# Fitting a minibinder to a DUF1642 protein

How do you hold on to a surface that is part oil and part charge? Our site, on a DUF1642 domain-containing protein from Homburgvirus, sets leucines, a methionine and aromatic rings beside acidic side chains. A partner has to match the nonpolar shapes while leaving the polar groups either water or a suitable contact.

Here is the target: MKHKVGDRVELIWYEVIREVIIVEELPKGEYVVEFVHDGERETIHEAGIMETGTITKLASEELVKLPTYMEDWLEFGDRQGYDLVDLFNYYNSNMSKEVEGWILNSETNQYKLAMAWLCGYVVEEEEL

And here is our starting binder, 63 residues long, with two main helices: GPRNLSKAQKLRMVHKLQRRADALERAIDAAIAAAGTDELYRLRAHVRQLKEILDFLEDFVNQ

The two are predicted to dock like this:
Amino acid sequence: MKHKVGDRVELIWYEVIREVIIVEELPKGEYVVEFVHDGERETIHEAGIMETGTITKLASEELVKLPTYMEDWLEFGDRQGYDLVDLFNYYNSNMSKEVEGWILNSETNQYKLAMAWLCGYVVEEEEL
Amino acid sequence: GPRNLSKAQKLRMVHKLQRRADALERAIDAAIAAAGTDELYRLRAHVRQLKEILDFLEDFVNQ
């Protein structure tokens, strides 16, 4: 996920959703952000940054959309008797690098996986 | 597809996972106390993130 200086985004900070503004882009997917509520600055990895409203949208009853390779992972997990702890285990040799990247590089995707596991999902249509 | 689970079934699943994640974190804390490694600290952070997600699921089911 790519962000620009000036973007207003959210992150979970000590169990609280905080609104922040991107103030500097750093190498290796890191950003300096400024907290709106107190003006403090921190360095945050892009994986922890969420688009504003993400948690609220996930709490709706609309089914999450997953790419085909995540459907494959969930179906494999069902056949193996995996629960959500198992599905997040990136040390599992059956987890492809594509699945691992999708999970580890986005907290939003981690929440999507959890919602899909509990409530179901639809598969994103691929462009042909 | 969507799962056809009752609210009570969903809560039982989430609570079972919370207990499993709690047990994992306790085991990781004990291993860290014995000989902490970068890998063990990363694993603890991963389990803590999973616990945050499980709290979200519990709130969602109770709404």

Every structure and binding effect we discuss is computed, and none is measured. Each mutant carries one or more swaps in the binder and is compared with the working design, the best one so far.

## Phenylalanine 56 to lysine

We begin on the binder's second helix, where Phe56 rests against the target's Ile55, Leu58, Ala59, Tyr111 and Met115. If we swap it for lysine, binding will probably be severely compromised. The mutant cannot be placed reliably on the target. Presumably a flexible, charged chain is a poor substitute for a ring among such nonpolar neighbours. We keep the starting design.

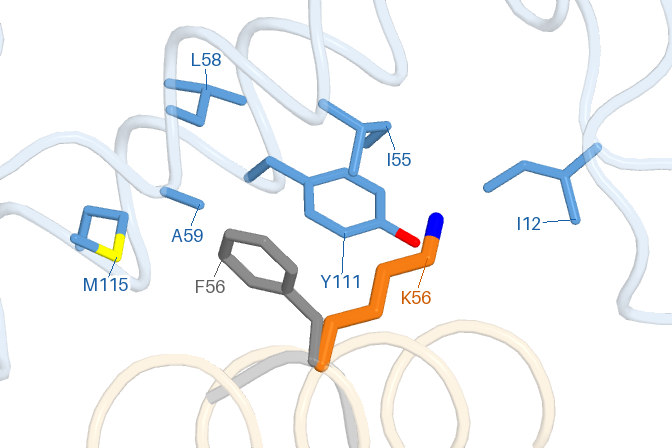
Phenylalanine 56 to lysine, overlaid on the earlier pose, with the old side chain gray, the new one orange and target residues, including Leu58, Tyr111 and Met115, blue. Each close-up shows one of several predicted models, with close polar atoms joined by dashes; the text counts only contacts that most of the models share.

## Valine 61 to isoleucine

Near the end of that helix, Val61 only grazes the target's Leu118. We evaluate isoleucine here, and the mutant is predicted to bind more strongly than the working design.

Ile61 now packs against Leu118, so the extra carbon plausibly closes a small gap. The binder's N-terminus also rearranges: Gly1 gains a hydrogen bond to the target's Asp78, while Arg3 loses one to the target's Trp117 backbone. We carry Ile61 forward.

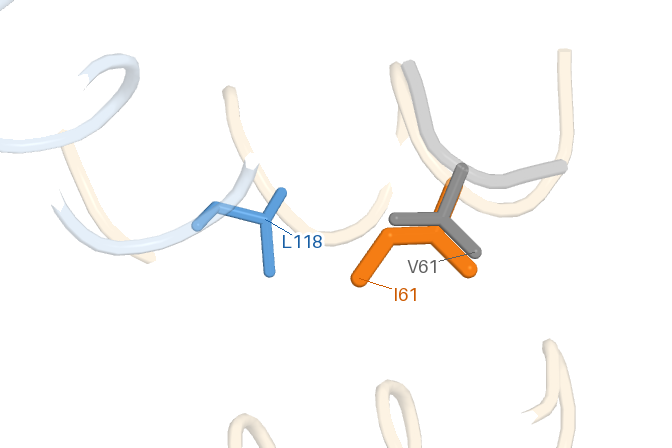
Valine 61 to isoleucine, beside the target's Leu118.

## Leucine 24 to methionine, glutamate 39 to alanine and arginine 42 to alanine

Leu24 brushes the target's Val85, Glu39 hydrogen-bonds to and rests on its Tyr91, and Arg42 skims its Tyr90. Predicted binding under these three swaps is impaired.

Met24 settles against Val85, but neither alanine keeps a steady contact, and the binder's Leu43 also loses Tyr91. Releasing the tyrosines may cost more than methionine gains, though we cannot separate the effects. We leave all three behind.

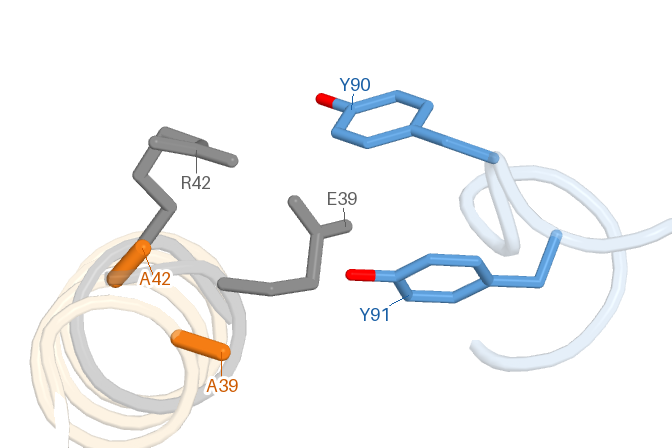
Glutamate 39 to alanine and arginine 42 to alanine, near the target's Tyr90 and Tyr91.

## Isoleucine 53 to phenylalanine

Ile53, on the second helix, sits against the target's Phe88, Gln110 and Tyr111. The phenylalanine mutant is expected to engage the target far less strongly than the working design. No dependable arrangement of the complex emerges. Both side chains are hydrophobic, so the likely trouble is fitting a broad, rigid ring into the space isoleucine occupies. Ile53 stays.

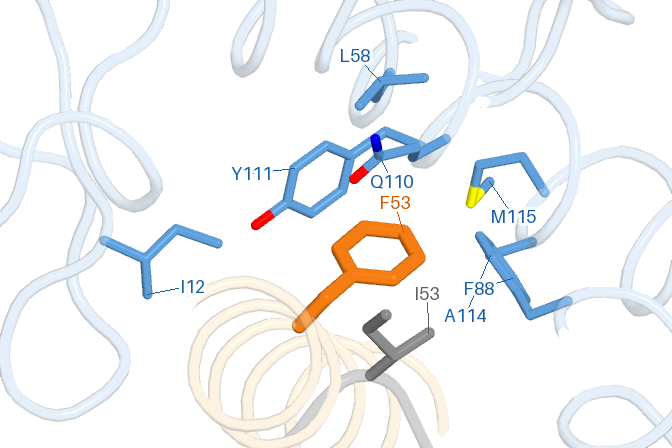
Isoleucine 53 to phenylalanine, among target residues including Phe88, Gln110 and Tyr111.

## Phenylalanine 60 to histidine

Phe60 lies across the target's Ala59, Met115, Leu118 and Cys119. If we put histidine there, binding will probably suffer badly. His60 keeps Ala59 and Met115 but loses Leu118 and Cys119. Its smaller, more polar ring seems unable to cover the patch, and we retain phenylalanine.

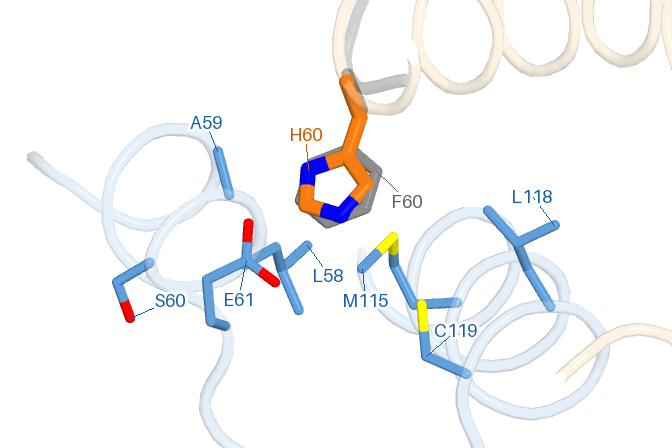
Phenylalanine 60 to histidine, with the target's Ala59, Met115, Leu118 and Cys119.

## Phenylalanine 60 to leucine

Now take the same Phe60, with the same neighbours, and evaluate leucine. This mutant is predicted to bind much more weakly than the working design.

Leucine misses Leu118 and Cys119 just as histidine does, and the binder's Phe56 slips off the target's Leu58 and Ala59. Since leucine is nonpolar, polarity alone cannot explain both results. The position appears to need phenylalanine's reach and broad face, so we keep it.

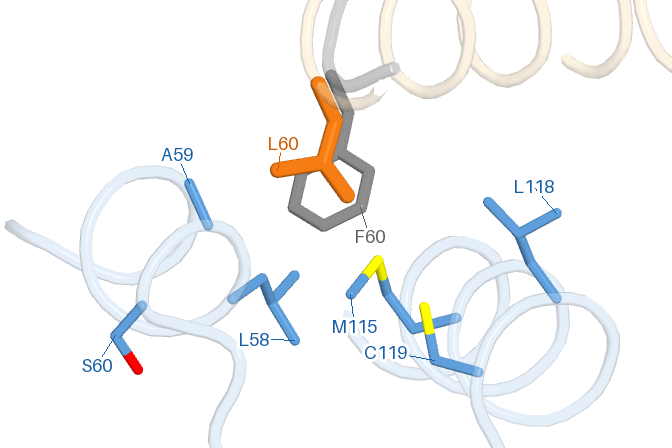
Phenylalanine 60 to leucine, with the target's Ala59, Met115, Leu118 and Cys119.

## Leucine 57 to isoleucine

Leu57, on the same face of the helix, packs against the target's Ala114. With its isomer isoleucine, modelled binding is heavily impaired, and the binder's position becomes uncertain. Isoleucine branches right beside the backbone, which may put bulk where this spot cannot accept it. We stay with leucine.

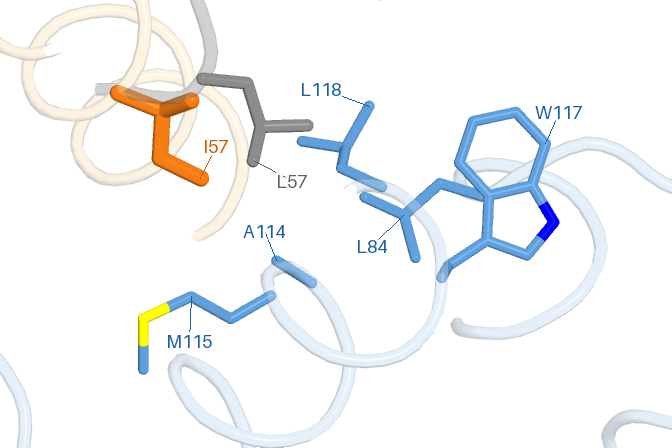
Leucine 57 to isoleucine, near the target's Ala114, Met115, Trp117 and Leu118.

## Arginine 3 to lysine, arginine 42 to tryptophan and leucine 43 to phenylalanine

Arg3, in the N-terminal loop, lies against the target's Cys119 and Gly120. On the second helix, Arg42 skims the target's Tyr90 and Leu43 rests on its Tyr91. The triple mutant is predicted to engage the target far less strongly than the working design.

Lys3 finds no lasting contact, Trp42 still only skims Tyr90, and Phe43 touches both tyrosines. Meanwhile, the binder's His46 trades its hydrogen bond to the target's Phe88 backbone for one to Tyr90. The added rings may disturb this edge, but no single swap can be blamed. We adopt none.

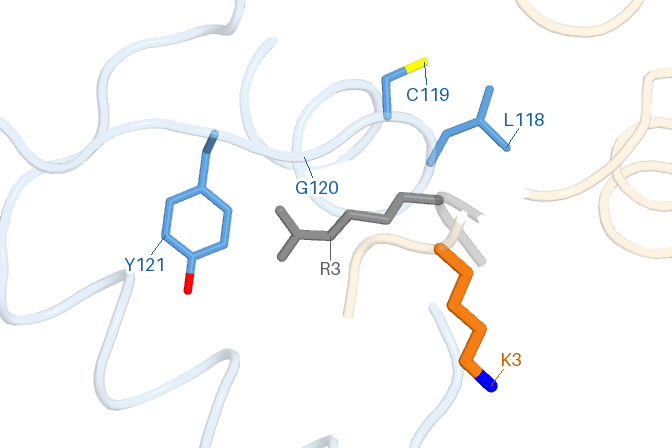
Arginine 3 to lysine, near the target's Cys119 and Gly120.

## Leucine 57 to phenylalanine

Return to Leu57, against the target's Ala114. If we make it phenylalanine, binding will probably fall sharply. The calculation offers no trustworthy placement. Taken with isoleucine, this suggests a space particular about shape, where being hydrophobic is not enough. Leucine remains.

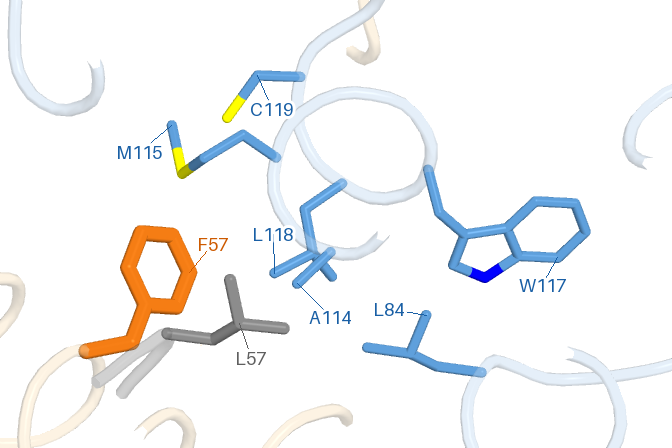
Leucine 57 to phenylalanine, near the target's Ala114, Met115, Trp117 and Leu118.

## Methionine 13 to phenylalanine, phenylalanine 60 to leucine and isoleucine 61 to threonine

Met13, on the first helix, leans on the target's Trp117. Phe60 covers the patch around the target's Met115, and Ile61 meets its Leu118. Evaluated together, these swaps give a mutant expected to bind much more weakly than the working design.

We get no reliable complex to inspect. Leu60 is already costly alone and could account for the result, so we learn little about Phe13 or Thr61. The working design stands.

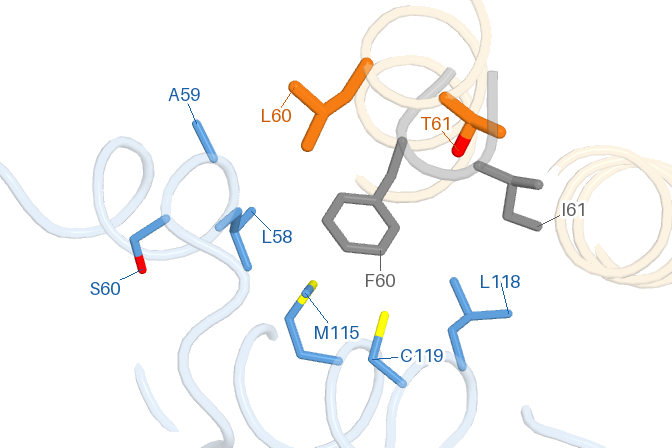
Phenylalanine 60 to leucine and isoleucine 61 to threonine, near the target's Ala59, Met115, Leu118 and Cys119.

## Leucine 54 to tryptophan

Leu54, on the second helix, makes only glancing contact with the target's Leu84. Predicted binding with tryptophan here is greatly impaired, and the mutant has no well-defined position on the target. A light contact need not mean spare room: the double ring may crowd the target or the binder's own helices. We keep Leu54.

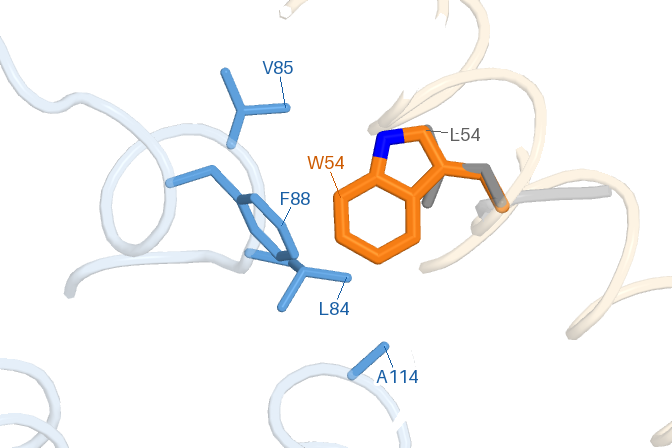
Leucine 54 to tryptophan, overlaid on the earlier pose, with the target's Leu84, Val85, Phe88 and Ala114.

## Leucine 17 to alanine

On the first helix, Leu17 presses against the target's Asp83, Val85 and Trp117. The alanine mutant is predicted to engage the target more strongly than the working design.

Ala17 hardly reaches those residues, so local contacts do not explain the gain. At the N-terminus, however, Gly1 exchanges the target's Asp78 for a backbone hydrogen bond with its Tyr121. The binder's Pro2 moves to the target's Leu63, and Arg3 forms a salt bridge with Asp78. Perhaps less bulk lets the binder seat itself differently. Ala17 joins the working design.

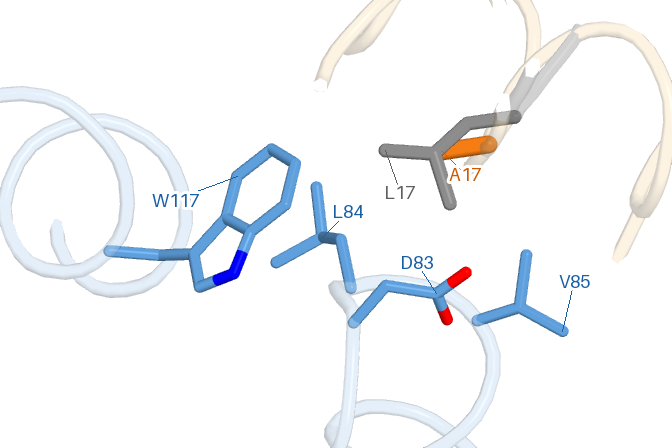
Leucine 17 to alanine, facing the target's Asp83, Val85 and Trp117.

## Arginine 3 to lysine, isoleucine 28 to valine and tyrosine 41 to arginine

Arg3 now pairs with the target's Asp78, packs on its Trp117 and Cys119, and hydrogen-bonds to the backbone of both. Ile28 and Tyr41, one on each helix, have no lasting target contact. If we make these three swaps, binding will probably improve.

Lys3 keeps the Trp117 and Cys119 interactions but gives up the salt bridge, while Val28 and Arg41 stay clear of the target. The contacts do not explain the gain. Lys3 also appears in an earlier, much weaker mutant, so we cannot credit it alone. All three go forward.

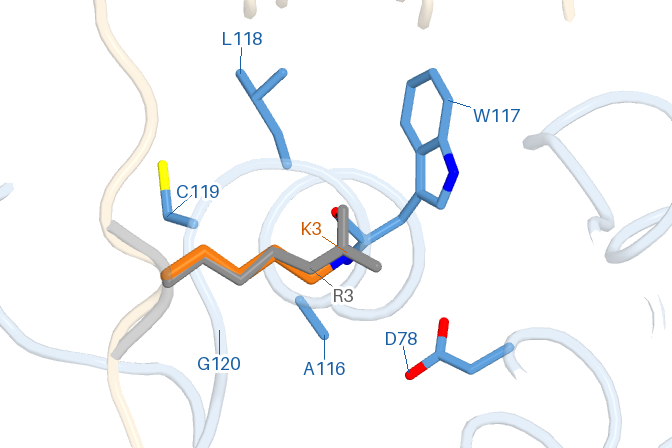
Arginine 3 to lysine, with the target's Asp78, Trp117 and Cys119.

## Glutamate 39 to glutamine, phenylalanine 56 to glutamine and isoleucine 61 to leucine

Glu39 hydrogen-bonds to the target's Tyr91, Phe56 packs on its Leu58, Tyr111 and Met115, and Ile61 touches its Leu118. We evaluate the three swaps, and the mutant is predicted to bind far more weakly than the working design.

Gln39 and Leu61 preserve their predecessors' contacts. Gln56, though, only brushes the target's Ile12, Gly48 and Tyr111, and the binder's Phe60 loses Met115. Losing the ring at 56 is the likeliest cause, consistent with the lysine result, although it is not isolated here. We keep none of these.

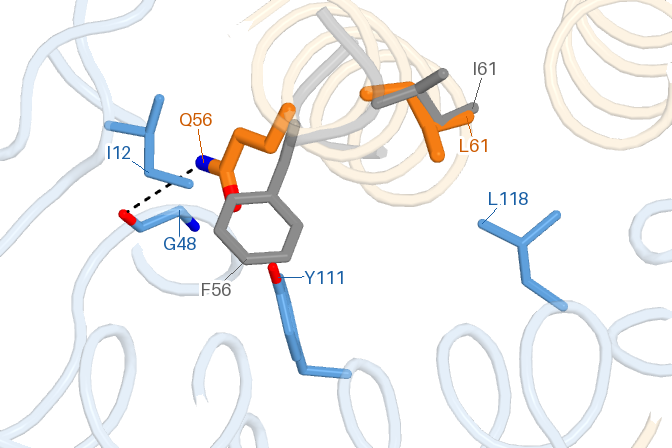
Phenylalanine 56 to glutamine and isoleucine 61 to leucine, with the old binder overlaid on the new pose, near the target's Ile12, Gly48, Tyr111 and Leu118.

## Leucine 57 to glutamate

In the current working design, Leu57 nestles among the target's Ala114, Met115, Trp117 and Leu118. With glutamate, expected binding is severely impaired, and no credible docking emerges. Burying a carboxylate would mean stripping away its water with no positive partner in return, probably adding to this position's demands on shape. Leu57 stays.

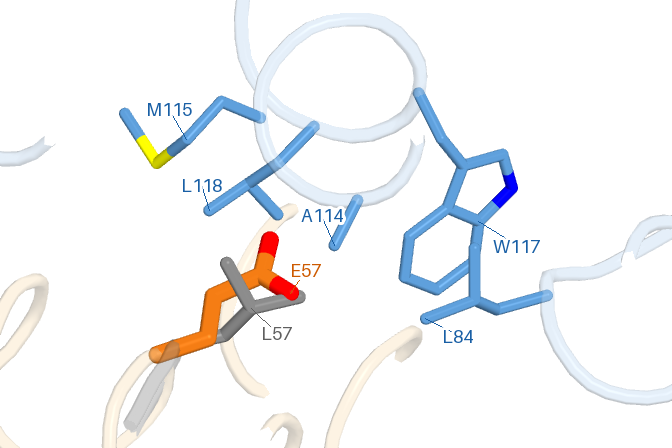
Leucine 57 to glutamate, overlaid on the earlier pose, among the target's Ala114, Met115, Trp117 and Leu118.

## Glycine 1 to valine, arginine 20 to isoleucine and leucine 57 to alanine

Gly1 bonds backbone to backbone with the target's Tyr121. Arg20, on the first helix, forms salt bridges with the target's Asp83 and Asp86 and lies against its Val85, while Leu57 fills the spot by its Ala114. This mutant is predicted to engage the target far less strongly than the working design.

Its placement is unresolved. Isoleucine cannot form salt bridges and alanine would leave a hollow, so either could be responsible, and valine's effect is unknown. We set all three aside.

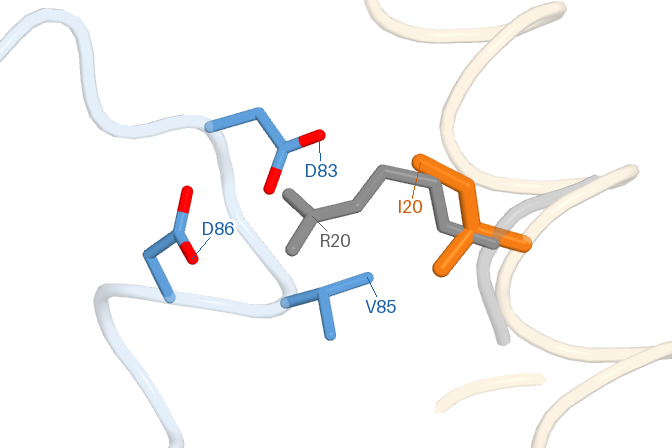
Arginine 20 to isoleucine, overlaid on the earlier pose, with the target's Asp83, Val85 and Asp86.

## Proline 2 to leucine, alanine 17 to leucine and phenylalanine 56 to isoleucine

Pro2 rests on the target's Leu63, Ala17 grazes its Asp83, Val85 and Trp117, and Phe56 meets its Leu58, Tyr111 and Met115. If we make these swaps together, binding will probably be badly compromised.

Again, the complex is too uncertain to read. The mutant reverses a favorable swap at 17 and removes the ring at 56, and both may contribute, as may losing proline. The working design is unchanged.

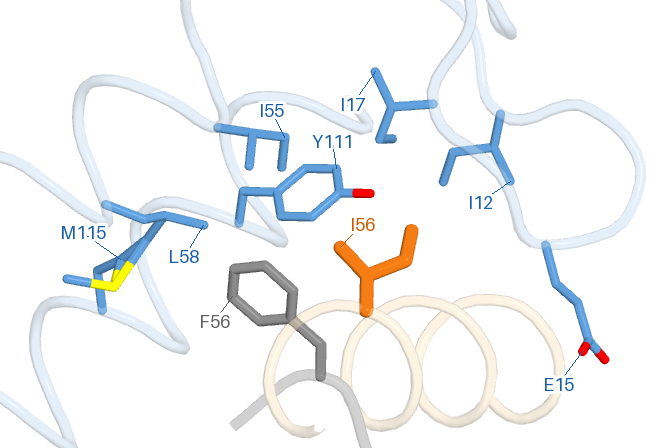
Phenylalanine 56 to isoleucine, among target residues including Leu58, Tyr111 and Met115.

## What this target asks of a binder

Our best design carries Lys3, Ala17, Val28, Arg41 and Ile61. It has a confidently modelled interface and is predicted to bind far better than the starting binder.

Here is its sequence: GPKNLSKAQKLRMVHKAQRRADALERAVDAAIAAAGTDELRRLRAHVRQLKEILDFLEDFINQ

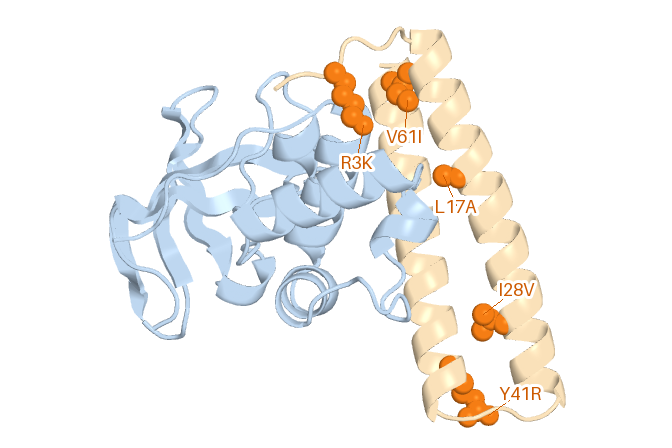
The final complex, with the target pale blue, the binder pale orange and side chains that differ from the start as orange spheres.

The predictions favor a closely fitted nonpolar face on the binder's second helix. That means isoleucine at 53 against the target's Phe88 and Tyr111, leucine at 57 by its Ala114, and phenylalanines at 56 and 60 around its Met115. Leucines at 50 and 54 meet the target's Leu84, and isoleucine at 61 reaches its Leu118 better than valine does. On the first helix, small alanine is preferred to leucine at 17.

Around that core, the favored design keeps polar partners, whose individual worth remains untested. Arg20 meets the target's Asp83 and Asp86, Glu39 its Tyr91, and His46 its Phe88 backbone, while the N-terminal loop hydrogen-bonds to the target's backbone near Cys119.

The predictions argue against charge at 56 or 57, smaller side chains at 60, rings at 53, 54 or 57, and even leucine's isomer at 57. This target appears to want nonpolar side chains of just the size and shape that each spot allows.